Q: The target is a DUF4440 domain-containing protein from Erysipelotrichales, and the site mixes oily side chains with charged ones. How can an antibody Fv cover the former without burying the latter unpaired?

Target sequence: MYNTLLQLEKDFFKISKITDIIWLNDTLHDDFKEIGSSGLVFNKQDTMKALSSLKSNKEIAIYNFEFLNLKLDCWMVHYVTKDKNEMTYRTSIWLKEDRLKIIFHQATKLNGQHTLNES

Starting Fv: VH: QVQLVQSGAEVKKPGSSVKVSCKASGGTLLIYPVSWVRQAPGQGLEWMGWIFQLKGLTNYAQKFQGRVIITADESSNTAYMELNSLKSEDTAVYYCAKSNNPLLALADRDLFGAFDIWGQGTMVTVSS VL: DIVLTQTPLSLPVSLGDQASISCRSSQSLLDIYGNNYLHWYLQKPGQSPKLLIYKASNRASGVPDRFSGSGSGTDFTLKISRVEAEDLGVYFCSQTYNPNSITFGAGTKLELK

Predicted structure:
């Protein structure tokens, strides 16, 4: 489960995955909600539209990946991404229905110094 | 590479309106804030407002509130700025400019970055 | 509104000189996450502005490393280590710390002596 959820989170930073409309529709829960570092809120339709319109792939490494089984078929993950000098703390909630689906994501900017262990 | 191409120069009378277009090629405007910035002859740069098309959000500088309308059309990948009740002091070059950060959560990032791509500018002359 | 004061307004140089341009903000542009929302643009004669430096110290794509940005909070500096002919024009600082009221400095004209 750790490696599966880690790979799914990595896939959201891969242009080949996030421009695949079938993959996006199948991976995003119908009630999906996310909040960006900007404070803006996006639903599934917003996120599908936004991600599928990206043209470039960013190499973003995931650090400090942690997961917690909250209950049967429900996991919460936490990790840090770094882009140049900016770090973002990310939280997602995953449900297993017919397949694993992300229902929640939140990105929060990190301040200060943090120890990073690449996952 | 994204390019922004604006509509041609216009000569307007006081009290009229102008609508300037900004068409993007090589990439979408959908997920990037697009600002309008003007420059009067021999003067500096003045921000007028921005649009974030994905969420239908607009924000206008207080000086232009009530006179400026910023819109966008996704199908044509074009943003528009309309300035009403023109005065002679509105004589300027009008630029559109794209933010360098998309406003996303899963794939990124910050609310507002710098303006990395600018249109060529549109001269609007307001004279009687 | 956040006022940006640039000095000098005119900077005469010879090619090959070092150049330094200051931008002072009426309010801190540093957020609680350590980002400085101060950007630098160059406008060459007859052209639209071009981004040089974003968030105080990051060079935009394709910008030569002779350009560097520094500073934090209220005081920012753009440096050119060796001025070339293509660097002549007007330099503007801009802040997006308040995305509801984006502002620019008055500009600094870099010109030949």
């Amino acid at each position: 489960m750790y490696n599966t959820l880690l790979q799914l989170e990595k896939d959201f930073f891969k242009i080949s995955k996030i421009t695949d409309i079938i993959w996006l529709n199948d991976t995003l829960h119908d009630d999906f909600k996310e909040i960006g570092s900007s404070g803006l809120v996006f639903n599934k339709q917003d996120t599908m539209k936004a991600l599928s319109s990206l043209k470039s792939n960013k190499e973003i490494a995931i650090y400090n990946f942690e997961f917690l089984n909250l209950k049967l078929d429900c996991w919460m993950v936490h990790y840090v991404t770094k882009d140049k000098n900016e770090m973002t703390y990310r939280t997602s909630i995953w449900l297993k229905e017919d397949r694993l689906k992300i229902i929640f994501h939140q990105a929060t900017k990190l301040n200060g110094q943090h120890t990073l262990n690449e996952s | 590479q994204v390019q922004l191409v604006q509509s041609g120069a216009e000569v307007k009378k006081p009290g009229s309106s102008v609508k300037v277009s900004c068409k993007a090629s090589g990439g979408t405007l959908l997920i990037y804030p697009v600002s309008w910035v003007r420059q009067a002859p021999g003067q500096g740069l003045e921000w007028m407002g921005w649009i974030f098309q994905l969420k239908g959000l607009t924000n206008y500088a207080q000086k232009f509130q009530g006179r400026v309308i910023i819109t966008a059309d996704e199908s044509s990948n074009t943003a528009y700025m309309e300035l009403n009740s023109l005065k002679s002091e509105d004589t300027a070059v009008y630029y559109c400019a794209k933010s360098n950060n998309p406003l996303l959560a899963l794939a990124d990032r910050d609310l507002f970055g710098a303006f990395d791509i600018w249109g060529q500018g549109t001269m609007v002359t307001v004279s009687s | 509104d956040i006022v940006l004061t640039q000095t000098p307004l005119s900077l005469p140089v010879s090619l090959g000189d070092q150049a330094s341009i200051s931008c002072r903000s009426s309010q801190s542009l540093l957020d609680i996450y350590g980002n400085n929302y101060l950007h630098w643009y160059l406008q060459k004669p007859g052209q639209s502005p071009k981004l040089l430096i974003y968030k105080a110290s990051n060079r935009a794509s394709g910008v030569p490393d002779r350009f560097s940005g520094s500073g934090s909070g209220t005081d920012f500096t753009l440096k050119i280590s060796r001025v070339e002919a293509e660097d002549l024009g007007v330099y503007f600082c801009s802040q997006t710390y308040n995305p509801n009221s984006i502002t620019f400095g008055a500009g600094t004209k870099l010109e030949l002596k």

A: That takes a match in both shape and charge. Every structure and outcome here is computed, so treat each as a plausible guess and not a measurement. Numbering is sequential along each chain, not by an antibody scheme.

Q: Heavy-chain Ile31 touches target Ala50 and Leu54, heavy-chain Asp110 pairs with target Lys109, and light-chain Asn35 grazes target Glu86 and Lys109. Is binding impaired by mutating isoleucine 31 to valine, aspartate 110 to isoleucine and asparagine 35 to serine?

A: Yes, predicted binding is impaired. Ser35 hydrogen-bonds to target Glu86, but Val31 loses target Leu54 and Ile110 cannot form a salt bridge. The lost packing and negative charge may both matter.

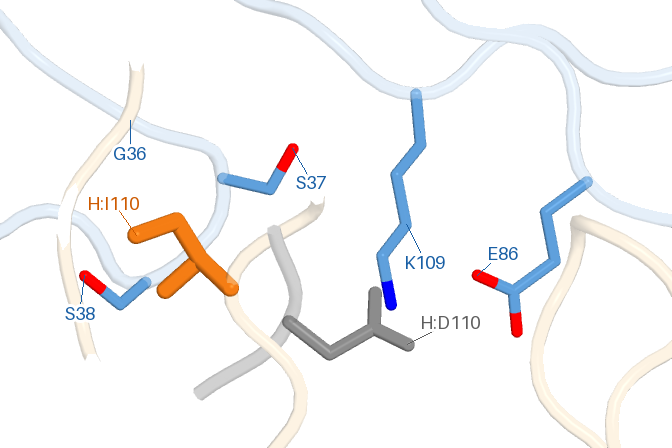
Heavy-chain aspartate 110 to isoleucine near target Ser38, Glu86 and Lys109, with the old side chain gray, the new one orange and the target blue. The close-ups each come from a single predicted structure, whose polar contacts are dashed; the text goes by what most predictions agree on, which may be fewer bonds.

Q: Light-chain Ala60 has no steady target contact. Give me a call on alanine 60 to tyrosine: keep, cut, or indifferent?

A: Indifferent; modelled binding is flat. Tyrosine finds no lasting contact either.

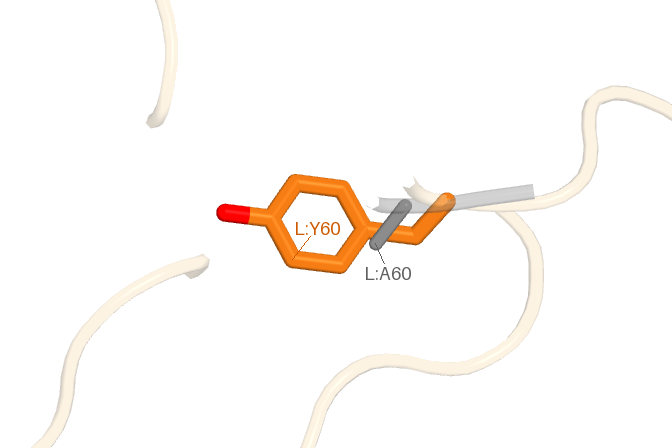
Light-chain alanine 60 to tyrosine, with no target residue close enough to draw.

Q: Heavy-chain Gly27 grazes target Lys55, heavy-chain Leu30 rests on target Lys49, and light-chain Ile32's backbone hydrogen-bonds to target Asn111. Which way does affinity move with glycine 27 to aspartate, leucine 30 to arginine and isoleucine 32 to leucine?

A: Downward, by prediction. Arg30 gains a hydrogen bond to target Ser53, but the Asn111 bond disappears, as does heavy-chain Glu74's salt bridge to target Lys49. Those losses probably outweigh the gain.

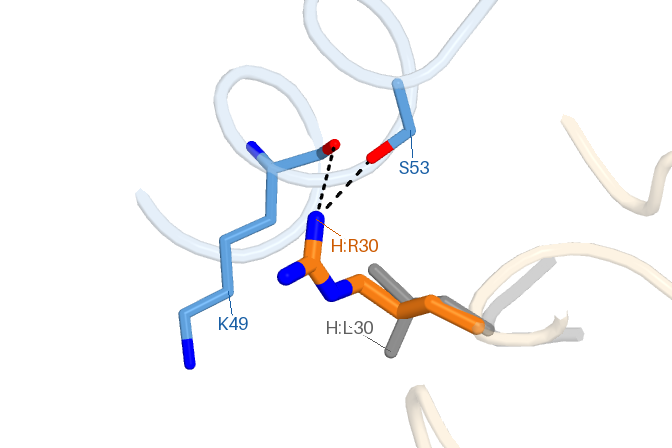
Heavy-chain leucine 30 to arginine, beside target Lys49 and Ser53.

Q: Heavy-chain Leu54 covers target Phe42, Asp46 and Lys49, and heavy-chain Arg109 meets target Lys58. Is binding impaired by leucine 54 to alanine and arginine 109 to tryptophan, plus heavy-chain isoleucine 31 to leucine at target Ala50 and Leu54?

A: Yes, severely in the prediction. The antibody can no longer be placed reliably, so contacts cannot explain why.

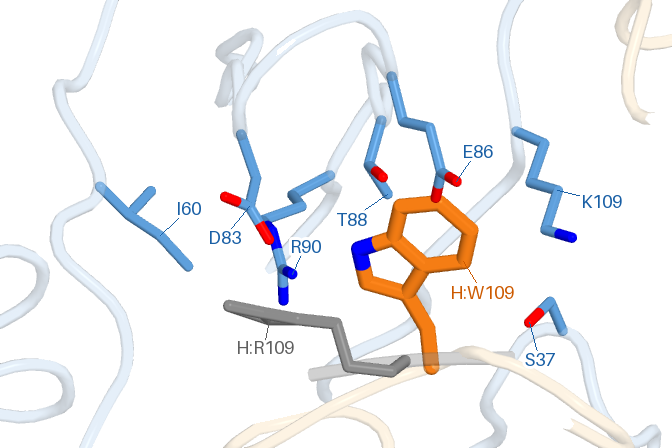
Heavy-chain arginine 109 to tryptophan, with target Glu86, Arg90 and Lys109.

Q: Heavy-chain Asp110 and light-chain Tyr33 both contact target Lys109. Keep or cut aspartate 110 to leucine with tyrosine 33 to arginine?

A: Cut; computed binding worsens. Leu110 lies against target Ser38, while Arg33 stays on Lys109. Removing an acid and adding a positive charge near that lysine is plausibly unfavorable.

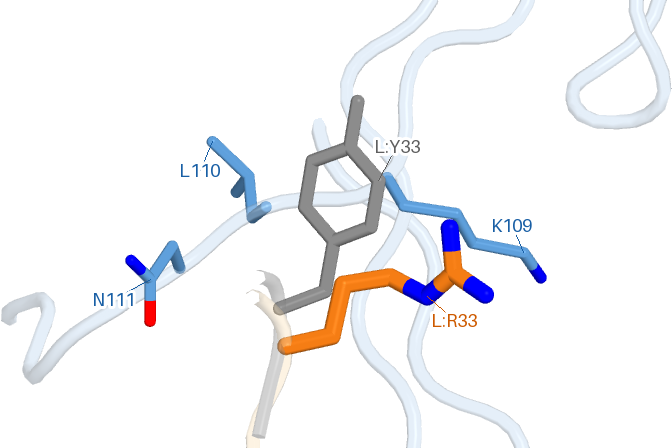
Light-chain tyrosine 33 to arginine, near target Lys109, Leu110 and Asn111.

Q: Heavy-chain Leu104 touches target Ala50 and Leu54, and light-chain Ile32 bonds to target Asn111. Where does affinity go with leucine 104 to isoleucine and isoleucine 32 to tyrosine?

A: Nowhere much, as modelled. Ile104 keeps both partners, and Tyr32 leans on Asn111, perhaps offsetting the lost hydrogen bond.

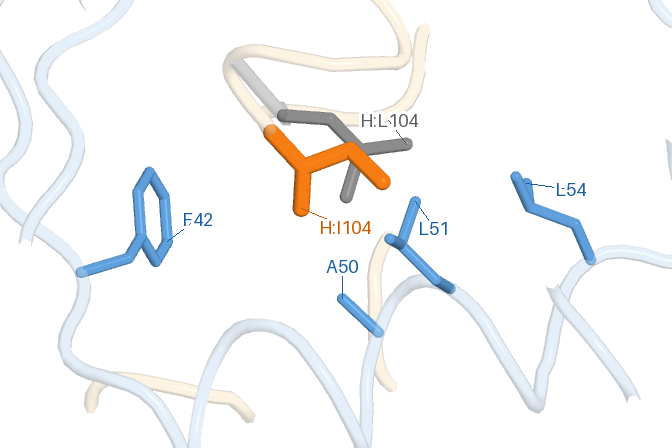
Heavy-chain leucine 104 to isoleucine, near target Ala50, Leu51 and Leu54.

Q: In the third heavy-chain loop, Leu103 touches target Leu40, and Leu106 sits among target Phe12, Phe32, Glu34, Leu51 and His105. Do leucine 103 to valine and leucine 106 to isoleucine impair binding?

A: No, it's predicted to be preserved. Both lose some packing, but Ile106 retains backbone hydrogen bonds to target Glu34 and Arg90, which may hold the loop in place.

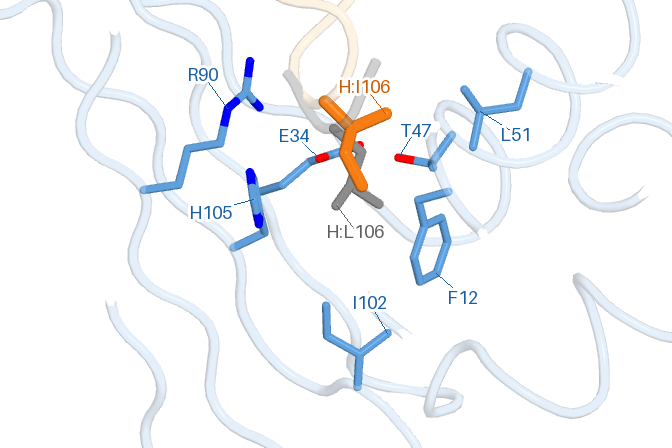
Heavy-chain leucine 106 to isoleucine, among target Phe12, Glu34, Arg90 and His105.

Q: Heavy-chain Gly27 and Thr28 skim target Lys55 and Ser53, respectively. What's your call on glycine 27 to valine with threonine 28 to histidine?

A: Indifferent; expected binding is flat. His28 settles against Ser53, apparently adding little, and Val27 still only skims.

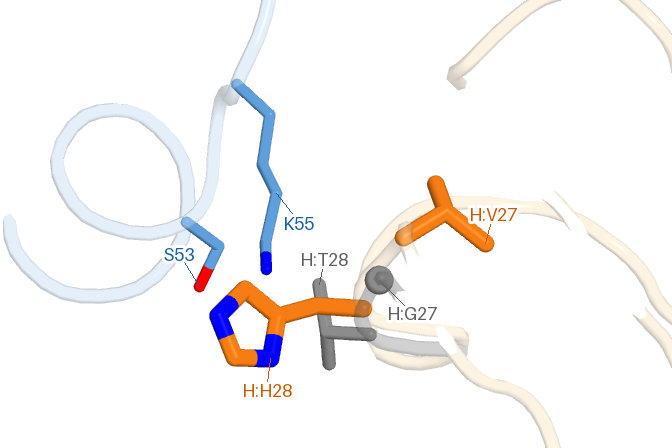
Heavy-chain glycine 27 to valine and threonine 28 to histidine, near target Ser53 and Lys55.

Q: Heavy-chain Ala105 touches target Glu34 and bonds through its backbone to target Arg90. Which way does affinity move with alanine 105 to leucine, plus heavy-chain leucine 54 to tyrosine over target Phe42?

A: Sharply downward, by prediction, leaving no reliable bound arrangement. Crowding by the larger side chains is possible, but neither can be singled out.

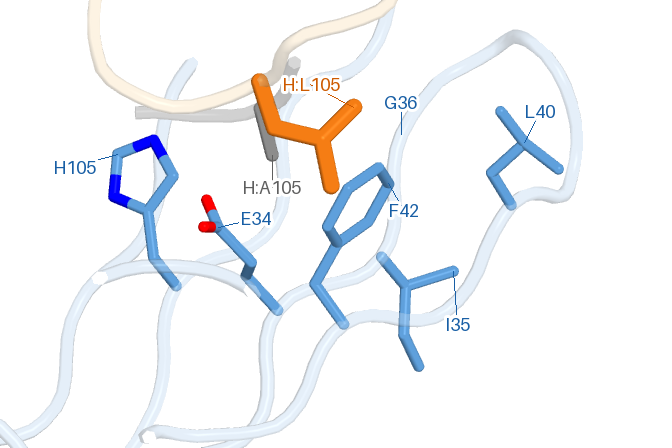
Heavy-chain alanine 105 to leucine, with target Glu34, Gly36 and Phe42.

Q: Heavy-chain Asp110 pairs with target Lys109 near target Glu86. Does aspartate 110 to glutamate impair binding?

A: No, modelled binding holds, although the salt bridge goes. Negative charge here may matter more than that particular pairing.

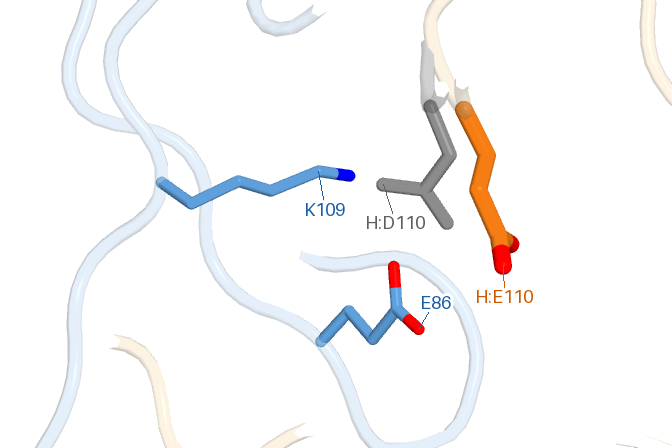
Heavy-chain aspartate 110 to glutamate, near target Glu86 and Lys109.

Q: Light-chain Tyr33 rests on target Lys109. Keep or cut tyrosine 33 to serine?

A: Keep; predicted binding improves, and this variant replaces the start as the running best. Serine hardly reaches the target, but light-chain Asp31 gains a salt bridge to Lys109, perhaps given room by the smaller side chain.

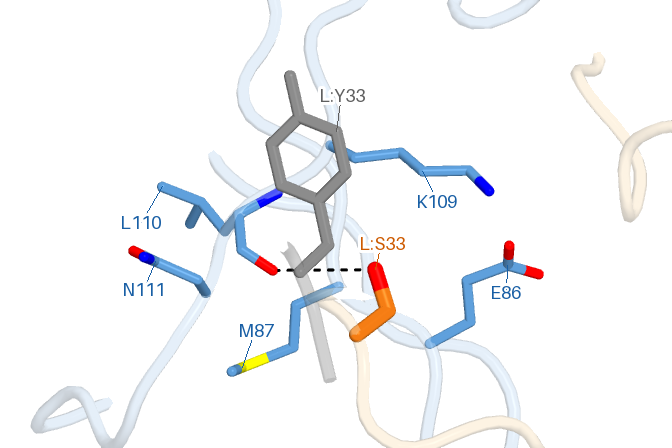
Light-chain tyrosine 33 to serine, near target Glu86, Lys109 and Leu110.

Q: Heavy-chain Leu106 now touches target Phe12, Glu34 and His105. Where does affinity go with leucine 106 to phenylalanine?

A: It's expected to stay put. The ring also reaches target Phe13, Phe32, Leu51 and Ile102, but the backbone bond to Glu34 is lost, possibly cancelling the gain.

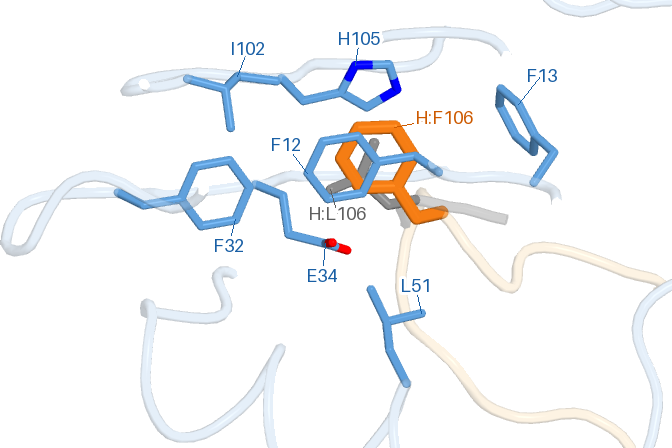
Heavy-chain leucine 106 to phenylalanine, among target Phe12, Phe13, Phe32 and His105.

Q: Heavy-chain Lys55 bonds to target Asp46 and Val41, heavy-chain Leu57 touches target Leu40, and light-chain Tyr37 hydrogen-bonds to target Lys109. Is binding impaired by lysine 55 to leucine, leucine 57 to glutamine and tyrosine 37 to lysine?

A: Yes, as computed. Leu55 packs but loses the salt bridge and hydrogen bond, Gln57 only brushes Leu40, and Lys37 puts a positive charge beside Lys109. Any of these could contribute.

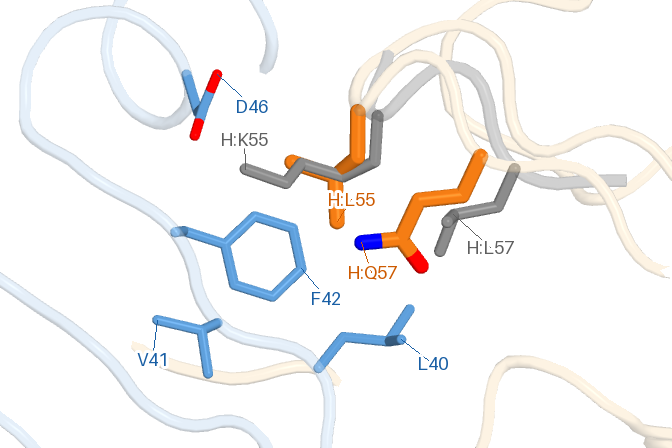
Heavy-chain lysine 55 to leucine and leucine 57 to glutamine, near target Leu40, Val41, Phe42 and Asp46.

Q: Light-chain Asn58 grazes target Lys84. Your call on asparagine 58 to aspartate?

A: Indifferent; predicted binding is flat. The acid forms no steady contact, despite the nearby lysine.

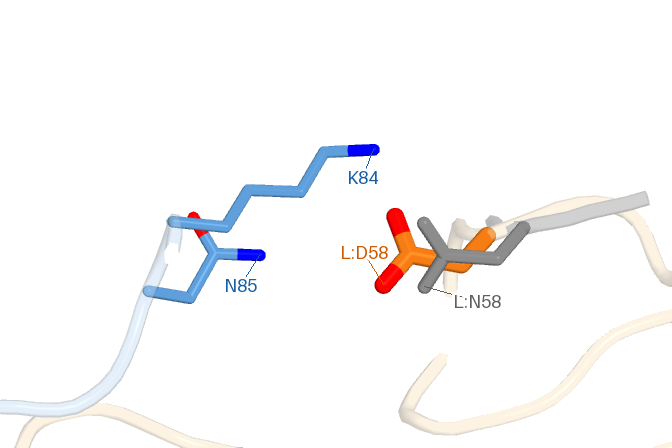
Light-chain asparagine 58 to aspartate, near target Lys84 and Asn85.

Q: Light-chain Asn35 brushes target Asn85 and Glu86. Which way does affinity move with asparagine 35 to lysine?

A: Downward, in the model. Lysine lies against Glu86 without forming a salt bridge, so its charge may go uncompensated, though the contacts don't settle it.

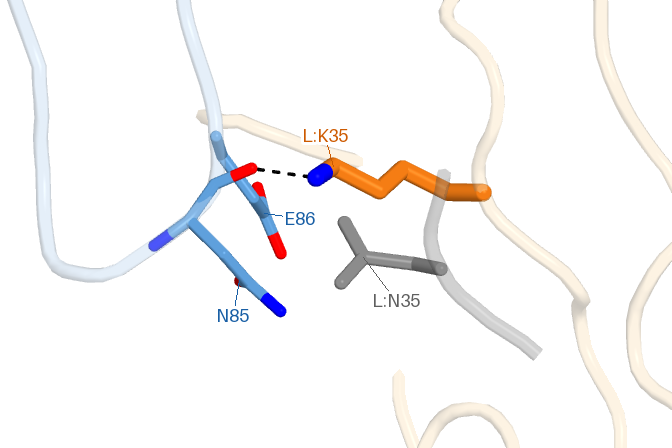
Light-chain asparagine 35 to lysine, beside target Asn85 and Glu86.

Q: Heavy-chain Ala105 touches target Glu34 and Phe42, and its neighbor Leu106 meets target Phe12, Glu34 and His105. Do alanine 105 to proline and leucine 106 to phenylalanine impair binding?

A: Not at all; predicted binding is enhanced, and both join the running best. The antibody shifts, Pro105 adds target Thr47, and Phe106 adds target Phe13, Phe32 and Ile102. Phenylalanine alone is neutral, so proline probably contributes, perhaps by stiffening the loop to seat the ring.

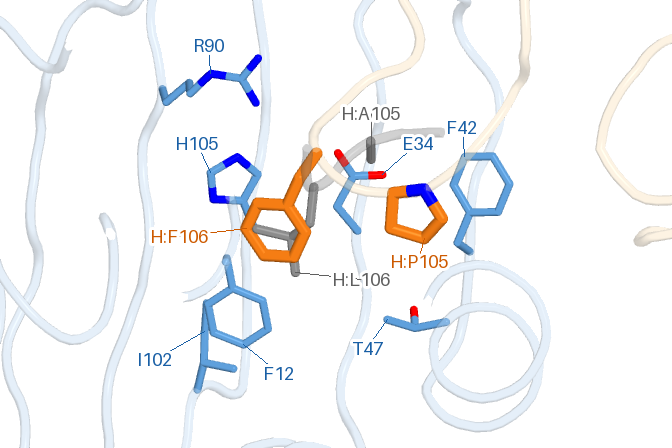
Heavy-chain alanine 105 to proline and leucine 106 to phenylalanine, among target Phe12, Glu34, Phe42 and Thr47.

Q: Heavy-chain Ala107 and light-chain Asn100 lack steady target contacts, while light-chain Ser33 skims target Lys109, Leu110 and Asn111. Keep or cut alanine 107 to glycine, asparagine 100 to proline and serine 33 back to tyrosine?

A: Keep; computed binding improves, and all three carry forward. Tyr33 packs against those three residues, although light-chain Asp31 loses its salt bridge. Gly107 and Pro100 make no lasting contact and may act through loop shape, but no single mutation can take the credit.

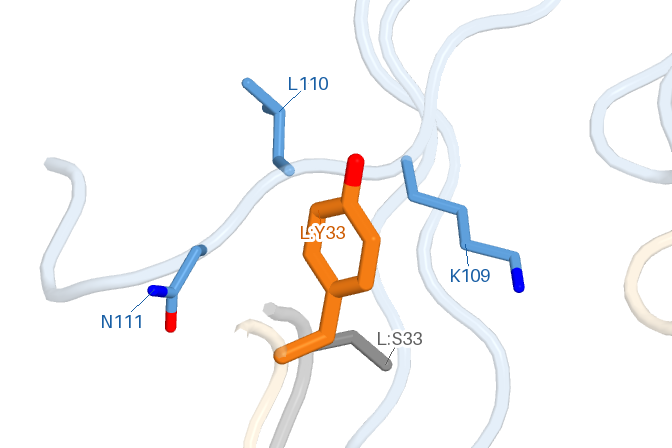
Light-chain serine 33 to tyrosine, beside target Lys109, Leu110 and Asn111.

Q: Which variant is best overall?

A: That last one, with a confidently modelled interface and far better predicted binding than the start. It differs by heavy-chain Pro105, Phe106 and Gly107 and light-chain Pro100.

Final Fv: VH: QVQLVQSGAEVKKPGSSVKVSCKASGGTLLIYPVSWVRQAPGQGLEWMGWIFQLKGLTNYAQKFQGRVIITADESSNTAYMELNSLKSEDTAVYYCAKSNNPLLPFGDRDLFGAFDIWGQGTMVTVSS VL: DIVLTQTPLSLPVSLGDQASISCRSSQSLLDIYGNNYLHWYLQKPGQSPKLLIYKASNRASGVPDRFSGSGSGTDFTLKISRVEAEDLGVYFCSQTYNPPSITFGAGTKLELK

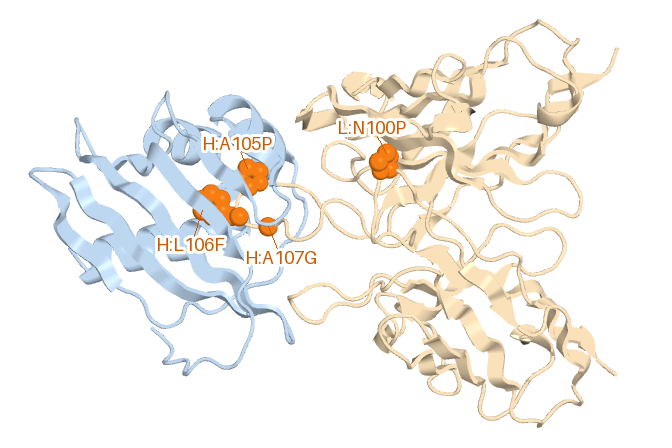
The final complex, with the target pale blue, the binder pale orange and side chains that differ from the start as orange spheres.

Q: What does this target want from a binder?

A: The predictions favor a hydrophobic tip on the third heavy-chain loop: aliphatic residues at 103 and 104, then proline at 105 together with phenylalanine at 106, facing target Phe12, Phe13 and Phe32. Heavy-chain Phe52 and Leu54 cover target Phe42.

Around that core, they favor paired charges: heavy-chain Lys55, Glu74, Arg109 and Asp110 with target Asp46, Lys49, Glu86 and Lys109, respectively. Whether light-chain 33 is better as serine or tyrosine may depend on the surrounding loops.

They disfavor lysine at light-chain 35. Less certainly, since these mutations come in groups, they also disfavor other positive charges added to the light chain near target Lys109, oily replacements at heavy-chain 55 or 110, a much smaller or larger residue at heavy-chain 54, and leucine at heavy-chain 105.